Fitting a minibinder to a HicB-like antitoxin

The surface this binder covers is a set of beta strands and their connecting loops, bordered by a helix. It belongs to a HicB-like antitoxin domain-containing protein from Synergistota.

The target sequence: MNKCKDTAIYPAIFSYADDGITITFPDLPGCISSAHSDDEALYMARDALGCWLAANETSGNSLPAPSAPQNIKCSKNQAVFIIDVWLPLYREERLSGSVKKNVTIPIWLNAAAEKAGLNFSKILQAGLKASLRIQ

The starting binder, 85 residues in three helices: GAEELKRMNESLGQQMFEIMSQGGPISVLAVFEAVRQLILSYIAVVQAMLEAATDPEDRELIEDYLIDIYVKLFLVERRQERERQ

Predicted starting complex, target first:
Amino acid sequence: MNKCKDTAIYPAIFSYADDGITITFPDLPGCISSAHSDDEALYMARDALGCWLAANETSGNSLPAPSAPQNIKCSKNQAVFIIDVWLPLYREERLSGSVKKNVTIPIWLNAAAEKAGLNFSKILQAGLKASLRIQ
Amino acid sequence: GAEELKRMNESLGQQMFEIMSQGGPISVLAVFEAVRQLILSYIAVVQAMLEAATDPEDRELIEDYLIDIYVKLFLVERRQERERQ
């Protein structure tokens, strides 16, 4: 029962222009980003949100409550999207550490991976992030 | 002190939000350039505050904030570079 709140959810405003999309968070005025397409914008919004919240925790500032998305006024070139983020991904840099894990893999796989010059740590981390749906 | 820096940061964030949320035909590059200029103006003010400060605790707080603002500038410049591609 020692789990801290690890998920944050805030509405974002996507503002569409001819050359791309700007991303802002009405409750988090310094949290901004941009993208070239709708497909990219979700990832950029989540990254900006996660980075901003991690920095805010370091500063000790309180977090404002998220606005209700239906109450956010948009112009015709804007849309509101609810963005969620898993904060521990963004806290890793501030924890300034990593852990070692002892793993067992088949001998043939280890030999092939070493011959290919693969970075085991990077591959493991990417697989974990993908499995947790973290960007 | 700390209260002044907090108010400055809140003002910077609010102005960045207002520039970025205009919701019109203004290009993304033009919006980011406006934000970049805003950040540069805050850097100049904070550098002047640091030059004037004599108390070591005040200087450390100002230095920490200056680093935070430079990180914002870096991120904005990274975004501008991506938008030019």

The binder's first helix lies against the target's strands and the loop around its Pro29. The second begins beside target Asp19, and the third ends near target Ser33, Ser34 and Glu40.

Each step mutates the best design so far, the parent, and is ranked against it. Every structure and every verdict on binding here is computed, not measured.

The first step puts asparagine in place of the binder's Ser27 and tyrosine in place of Arg82. The loop serine grazes target Ala17 and Asp19, while the arginine, on the third helix, forms a salt bridge with target Glu40. The model says the pair weakens the interface. No reliable pose emerges, so losing the salt bridge is only one possible cause.

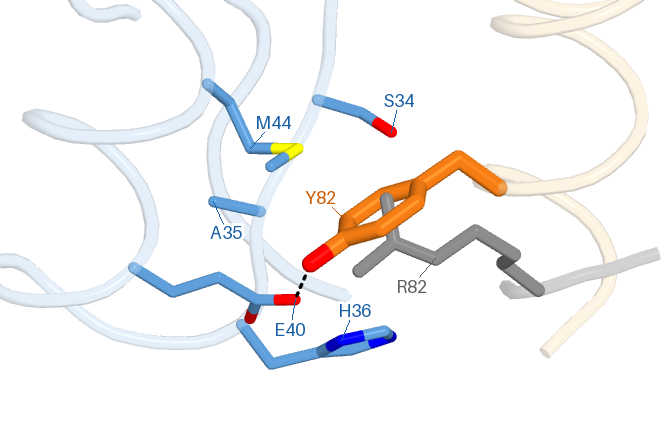
Tyrosine (orange) in place of Arg82 (gray), with target Ser34, His36, Glu40 and Met44 in blue. Here and below, any dashes link polar atoms that lie close in one sampled model; the text counts only contacts that most of the models share.

Next comes isoleucine in place of Phe17, a first-helix residue that rests against target Ile13, Thr24, Phe25, Pro26 and Pro29. Under this mutation, predicted binding is worse. The variant cannot be placed with confidence, but a smaller, branched side chain probably covers this patch less well than a broad ring.

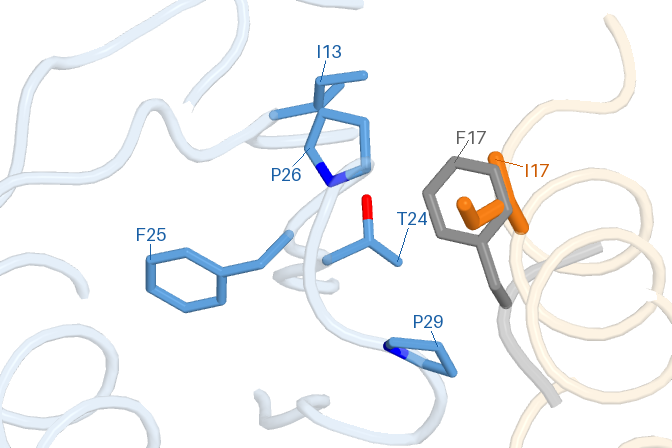
Isoleucine in place of Phe17, beside target Ile13, Thr24, Phe25, Pro26 and Pro29.

Leucine in place of Met16 comes with serine in place of Gly23. The first-helix methionine leans on target Ile32, and the loop glycine skims target Ser15, Ser75 and Gln78. Judged against the parent, the modelled hold is neither firmer nor looser, and the parent stays. Leu16 still meets target Ile32, suggesting that either nonpolar side chain serves.

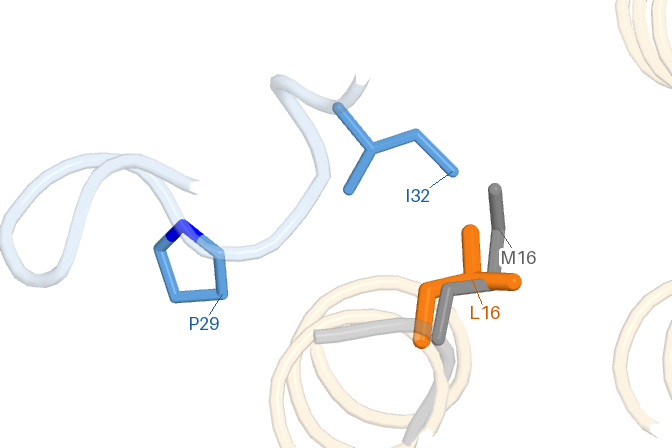
Leucine in place of Met16, near target Pro29 and Ile32.

Another step puts alanine in place of Gly13 and leucine in place of Phe32. On the first helix, the glycine brushes target Pro29 and Gly30; on the second, the phenylalanine lies against target Ser34. The variant is predicted to bind much like the parent and is set aside. Ala13 settles on target Pro29 while Leu32 hardly reaches target Ser34, so a gain may offset a loss, or neither may matter much.

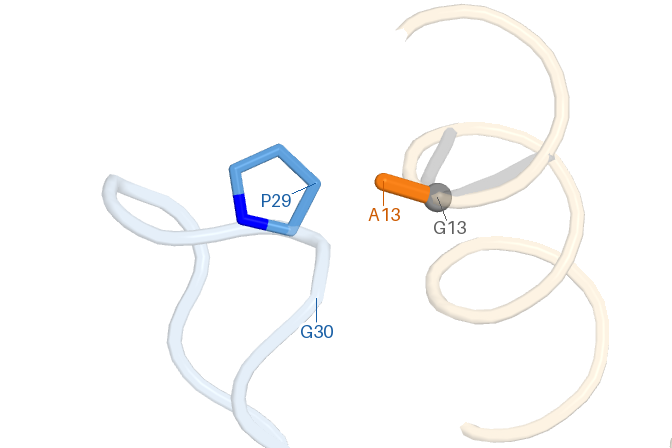
Alanine in place of Gly13, beside target Pro29 and Gly30.

Now glycine goes in place of Pro25 and methionine in place of Arg79. The loop proline has no lasting target contact, and the third-helix arginine hydrogen-bonds to target Ser33. The model says this pair strengthens the interface, and it becomes the parent. Met79 lies against target Ile32 and Ser33, while Gly25 still has no steady partner. A nonpolar chain plausibly suits that isoleucine, though the two mutations cannot be separated. The binder's Glu83 now sits near target Asp19, another negative charge.

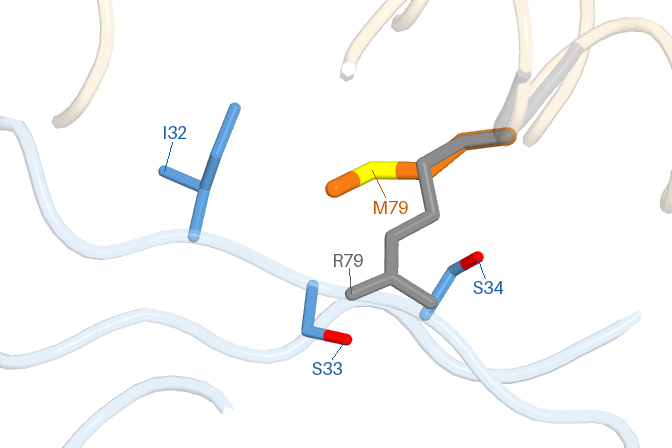
Methionine in place of Arg79, with target Ile32, Ser33 and Ser34.

Isoleucine in place of Phe17 returns, joined by serine in place of Leu29. The ring covers the patch around target Pro26, and the second-helix leucine hydrogen-bonds through its backbone to target Asp19. With both mutations, computed binding is worse. There is no dependable pose, and since isoleucine alone was unfavorable earlier, the serine's share is unknown.

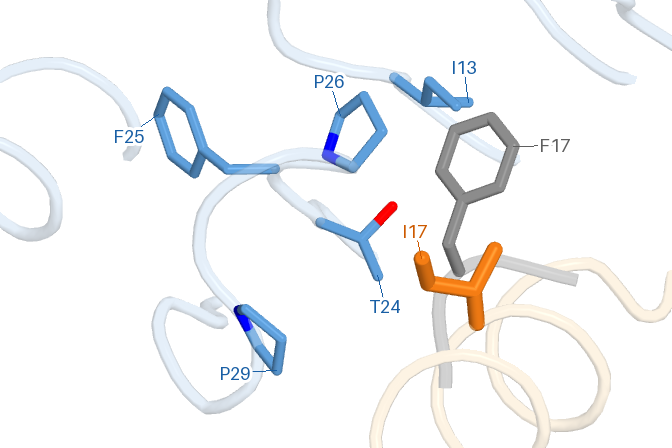
Isoleucine in place of Phe17, among target Ile13, Thr24, Phe25, Pro26 and Pro29.

Near the end of the third helix, methionine goes in place of Glu83, which hydrogen-bonds to target His36 and lies close to target Asp19. The predicted hold is far firmer than the parent's, and the mutation is carried forward. Met83 stretches over target Ser34, Ala35 and His36. The binder's Val28 also gains contact with target Ile21, and its Arg82 backbone bonds to target His36. Relief of charge repulsion and added packing probably both contribute.

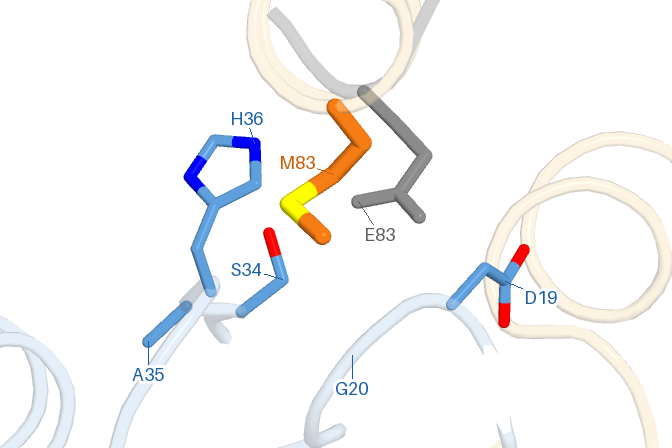
Methionine in place of Glu83, with target Asp19, Ser34, Ala35 and His36.

Methionine in place of Phe17 swaps the ring spanning target Ile13, Thr24, Phe25 and the two prolines for a flexible chain. This variant is expected to be a weaker binder than the parent. Of those partners, Met17 keeps only Pro26 and Pro29, and the binder's Met20 and Ser21 lose hydrogen bonds to target Thr22 and Thr24. Being nonpolar seems insufficient here without the ring's shape.

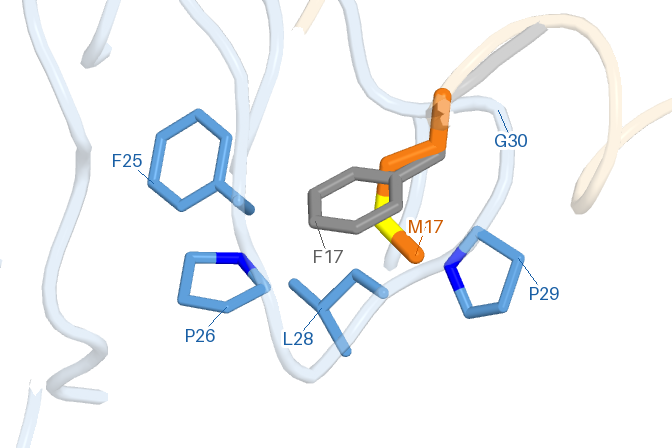
Methionine in place of Phe17, near target Phe25, Pro26 and Pro29.

Alanine goes in place of Val28, which sits early in the second helix against target Asp19, Gly20, Ile21 and Thr22. The model says this weakens the interface. Ala28 retains a backbone hydrogen bond to target Asp19 but gives up the packing, and Met20 loses its bond to target Thr22. A lone methyl group is probably too small for the space.

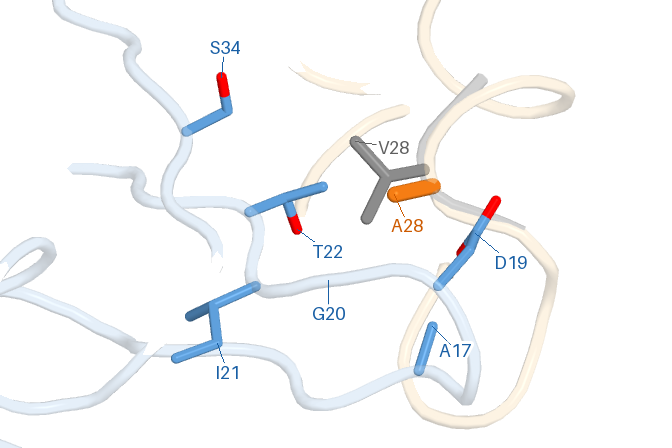
Alanine in place of Val28, beside target Asp19, Gly20, Ile21 and Thr22.

Phenylalanine in place of Gln14 is paired with tryptophan in place of Met79. The first-helix glutamine just reaches target Pro29, and the methionine rests on target Ile32 and Ser33. Under these mutations, predicted binding is far worse. Phe14 adds little, while Trp79 leaves target Ile32 and only skims Ser33, Ser34 and Met44. The rigid indole may be too bulky, although it is not tested alone.

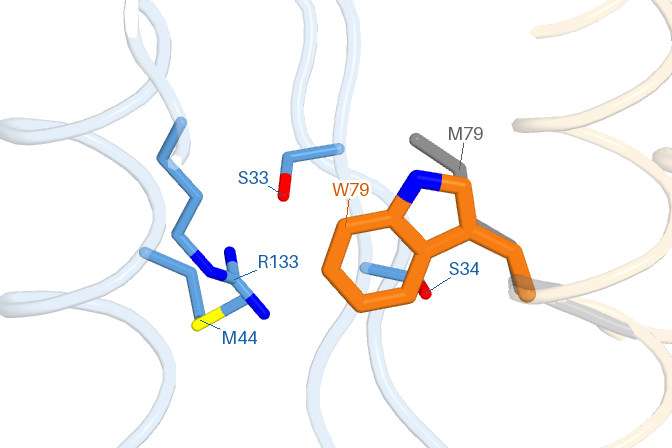
Tryptophan in place of Met79, with target Ser33, Ser34 and Met44.

The next step puts leucine in place of Ser21 and lysine in place of Val31. The first-helix serine hydrogen-bonds to target Thr24 and, through its backbone, Gln78; the second-helix valine grazes target Thr22. The modelled hold is firmer, making this the new parent. Leu21 keeps the backbone bond and takes over target Ile13 from the binder's Phe17. Lys31 both lies against and hydrogen-bonds to target Thr22, as its long chain and polar tip allow. Either gain could outweigh the contacts lost nearby.

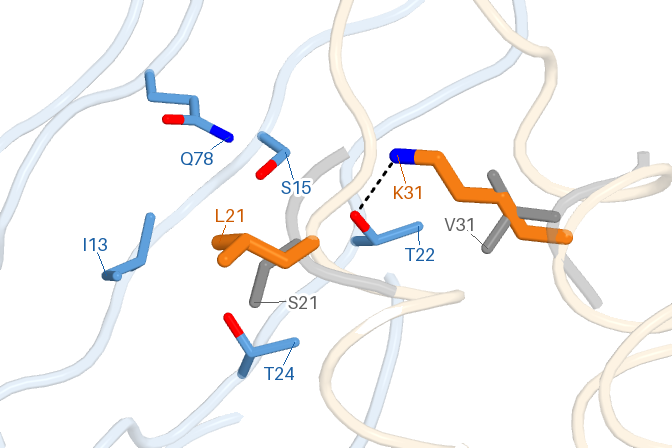
Leucine in place of Ser21 and lysine in place of Val31, with target Ile13, Thr22, Thr24 and Gln78.

Asparagine in place of Leu21 and lysine in place of Met83 change the residues covering target Ile13 and target Ser34 through His36, respectively. The variant is predicted to bind more weakly than the parent. Asn21 hydrogen-bonds to target Thr24 and Gln78, and Lys83 to the backbone of target Asp19, but their packing against target Ile13, Ser34 and Ala35 is gone. Polar groups must shed water to form such bonds, which may make this a poor trade.

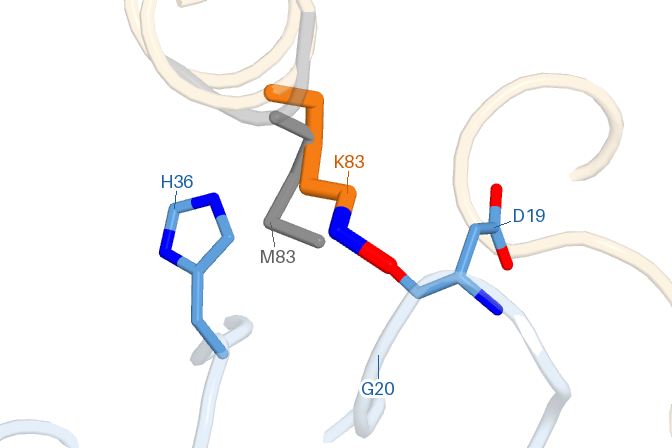
Lysine in place of Met83, near target Asp19, Gly20 and His36.

Asparagine then goes in place of Val28, the residue nestled against target Asp19 through Thr22. The model says this greatly weakens the interface. Asn28 bonds to the backbone of target Gly20 but leaves Ile21, and the binder's Met20 and Lys31 both lose hydrogen bonds to target Thr22. The polar amide appears to disturb the fit of its neighbors.

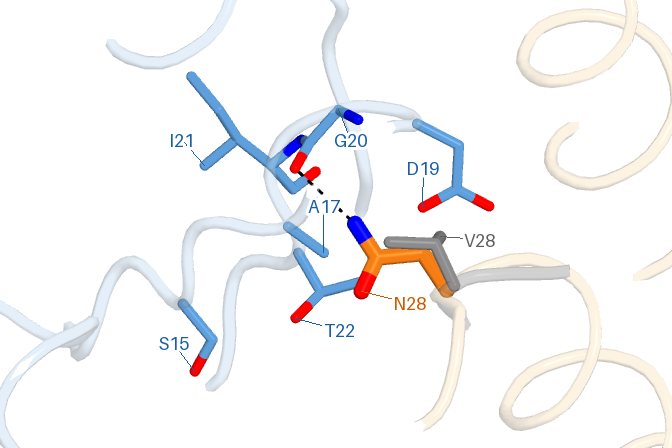
Asparagine in place of Val28, with target Asp19, Gly20, Ile21 and Thr22.

Leucine in place of Val28 and phenylalanine in place of Leu29 alter two neighbors whose backbones bond to target Asp19. Under this pair, computed binding is far worse. The model finds no convincing placement. Crowding against the target loop is plausible, but either larger residue could be responsible.

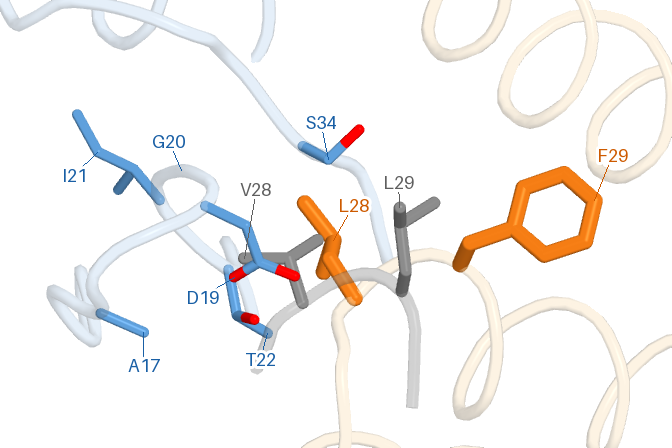
Leucine in place of Val28 and phenylalanine in place of Leu29, near target Asp19 through Thr22.

On the first helix, tryptophan goes in place of Gly13 and asparagine in place of Met20. The glycine brushes target Pro29 and Gly30, while the methionine contacts target Thr22 and Ile32. Judged against the parent, the predicted hold is looser. Trp13 meets target Pro29, Gly30 and Trp52, but Asn20 makes only glancing contacts and lacks the backbone bond to target Thr22. Losing the methionine seems the likelier cause.

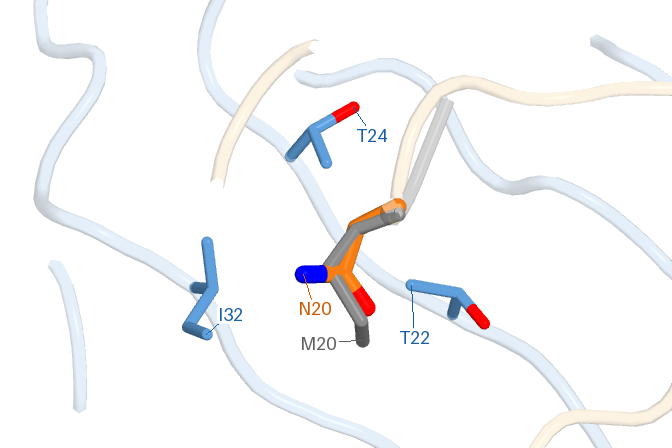
Asparagine in place of Met20, beside target Thr22, Thr24 and Ile32.

Leucine in place of Ile67 changes a third-helix residue with no consistent target contact. In predicted binding the variant is about level with the parent, which is retained. Leu67 reaches target Ile123 and Ala126, and the binder's Val71 and Phe74 meet target Ala126 and Ala130. Contact with this target helix apparently adds little.

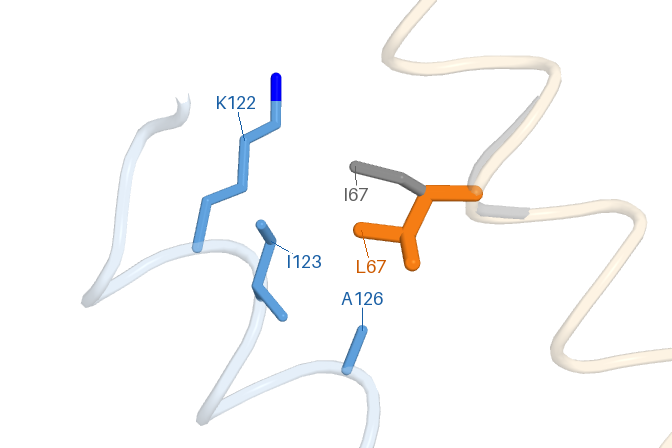
Leucine in place of Ile67, with target Lys122, Ile123 and Ala126.

Valine in place of Phe17 comes with serine in place of Val28. The old residues cover the target's Pro26 patch and its Asp19 loop, respectively. The model says the interface is much weaker. Both new side chains scarcely reach the target, and the binder shifts, losing backbone bonds to target Gln78 and Asp19. The original pair probably helps hold it in register.

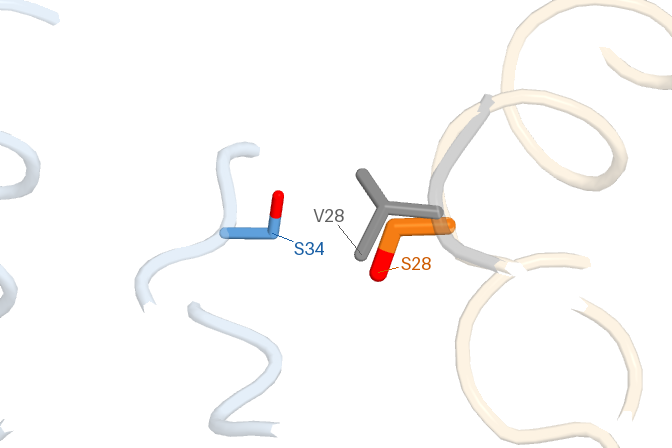
Serine in place of Val28, near target Ser34.

Glutamate goes in place of Ser27, the loop residue lightly touching target Ala17 and Asp19. Under this mutation, expected binding is far worse. No trustworthy pose shows why, but a longer, negative side chain could crowd the loop or be repelled by that aspartate.

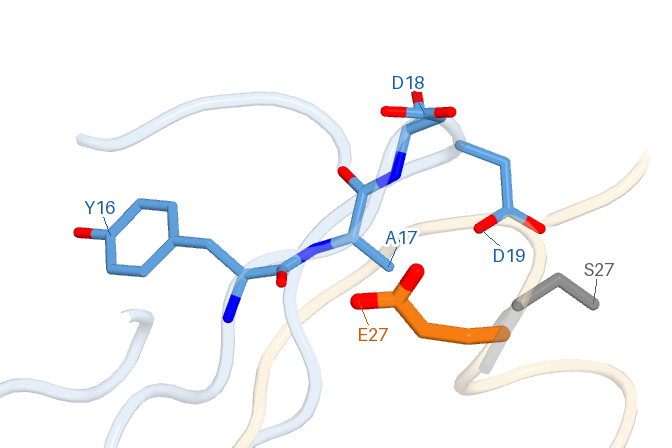
Glutamate in place of Ser27, with target Tyr16, Ala17, Asp18 and Asp19.

Leucine in place of Phe32, whose ring rests on target Ser34, now appears alone. The modelled hold is firmer than the parent's, and the mutation is kept. Leu32 only grazes that serine, while Met79 gains packing against target Ser33. These contacts do not clearly explain the result. The same mutation made no difference alongside Ala13 in the starting design, so context may matter.

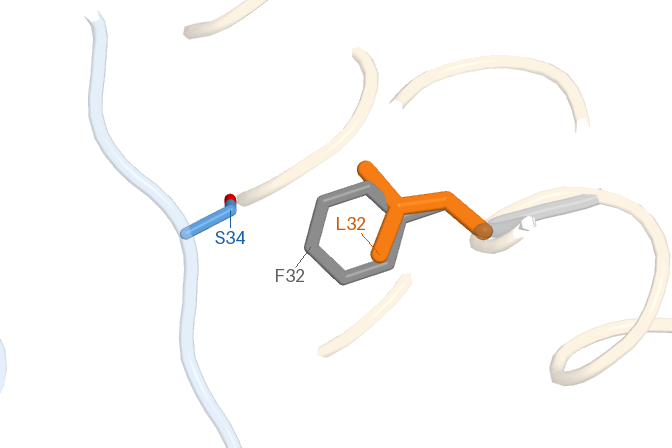
Leucine in place of Phe32, beside target Ser34.

This variant is the best overall, with a confidently modelled interface and far better predicted binding than the start. It carries Leu21, Gly25, Lys31, Leu32, Met79 and Met83.

Its sequence: GAEELKRMNESLGQQMFEIMLQGGGISVLAKLEAVRQLILSYIAVVQAMLEAATDPEDRELIEDYLIDIYVKLFLVERMQERMRQ

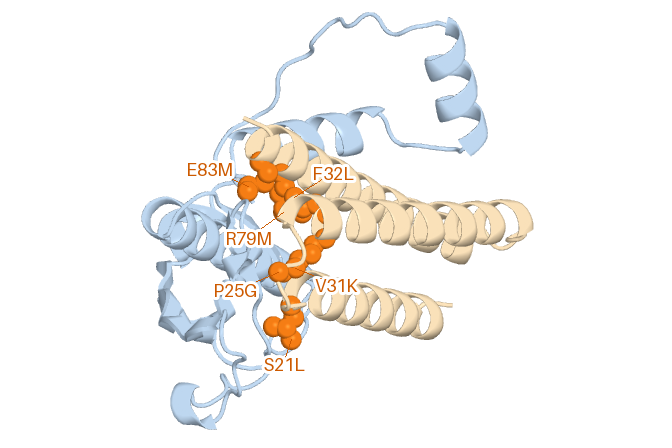
The final complex, with the target pale blue, the binder pale orange and side chains that differ from the start as orange spheres.

The predictions favor a binder anchored by an aromatic ring at position 17, over target Thr24, Phe25, Pro26 and Pro29, and by valine at 28, against target Asp19 through Thr22. They favor methionine at 83 over a negative charge near target Asp19, and, in the final setting, leucine at 32. On the less direct evidence of paired mutations, they also prefer flexible nonpolar chains at 20 and 79 around target Ile32, leucine at 21 on target Ile13, lysine at 31 by target Thr22, and arginine at 82 facing target Glu40.

The same predictions argue against removing the ring at 17, making 28 smaller or polar, or putting glutamate at 27, and more tentatively against extra bulk at 28, 29 or 79. Across this surface they tend to reward nonpolar side chains of fitting size that leave the backbone hydrogen bonds to target Asp19, Thr22 and Gln78 intact.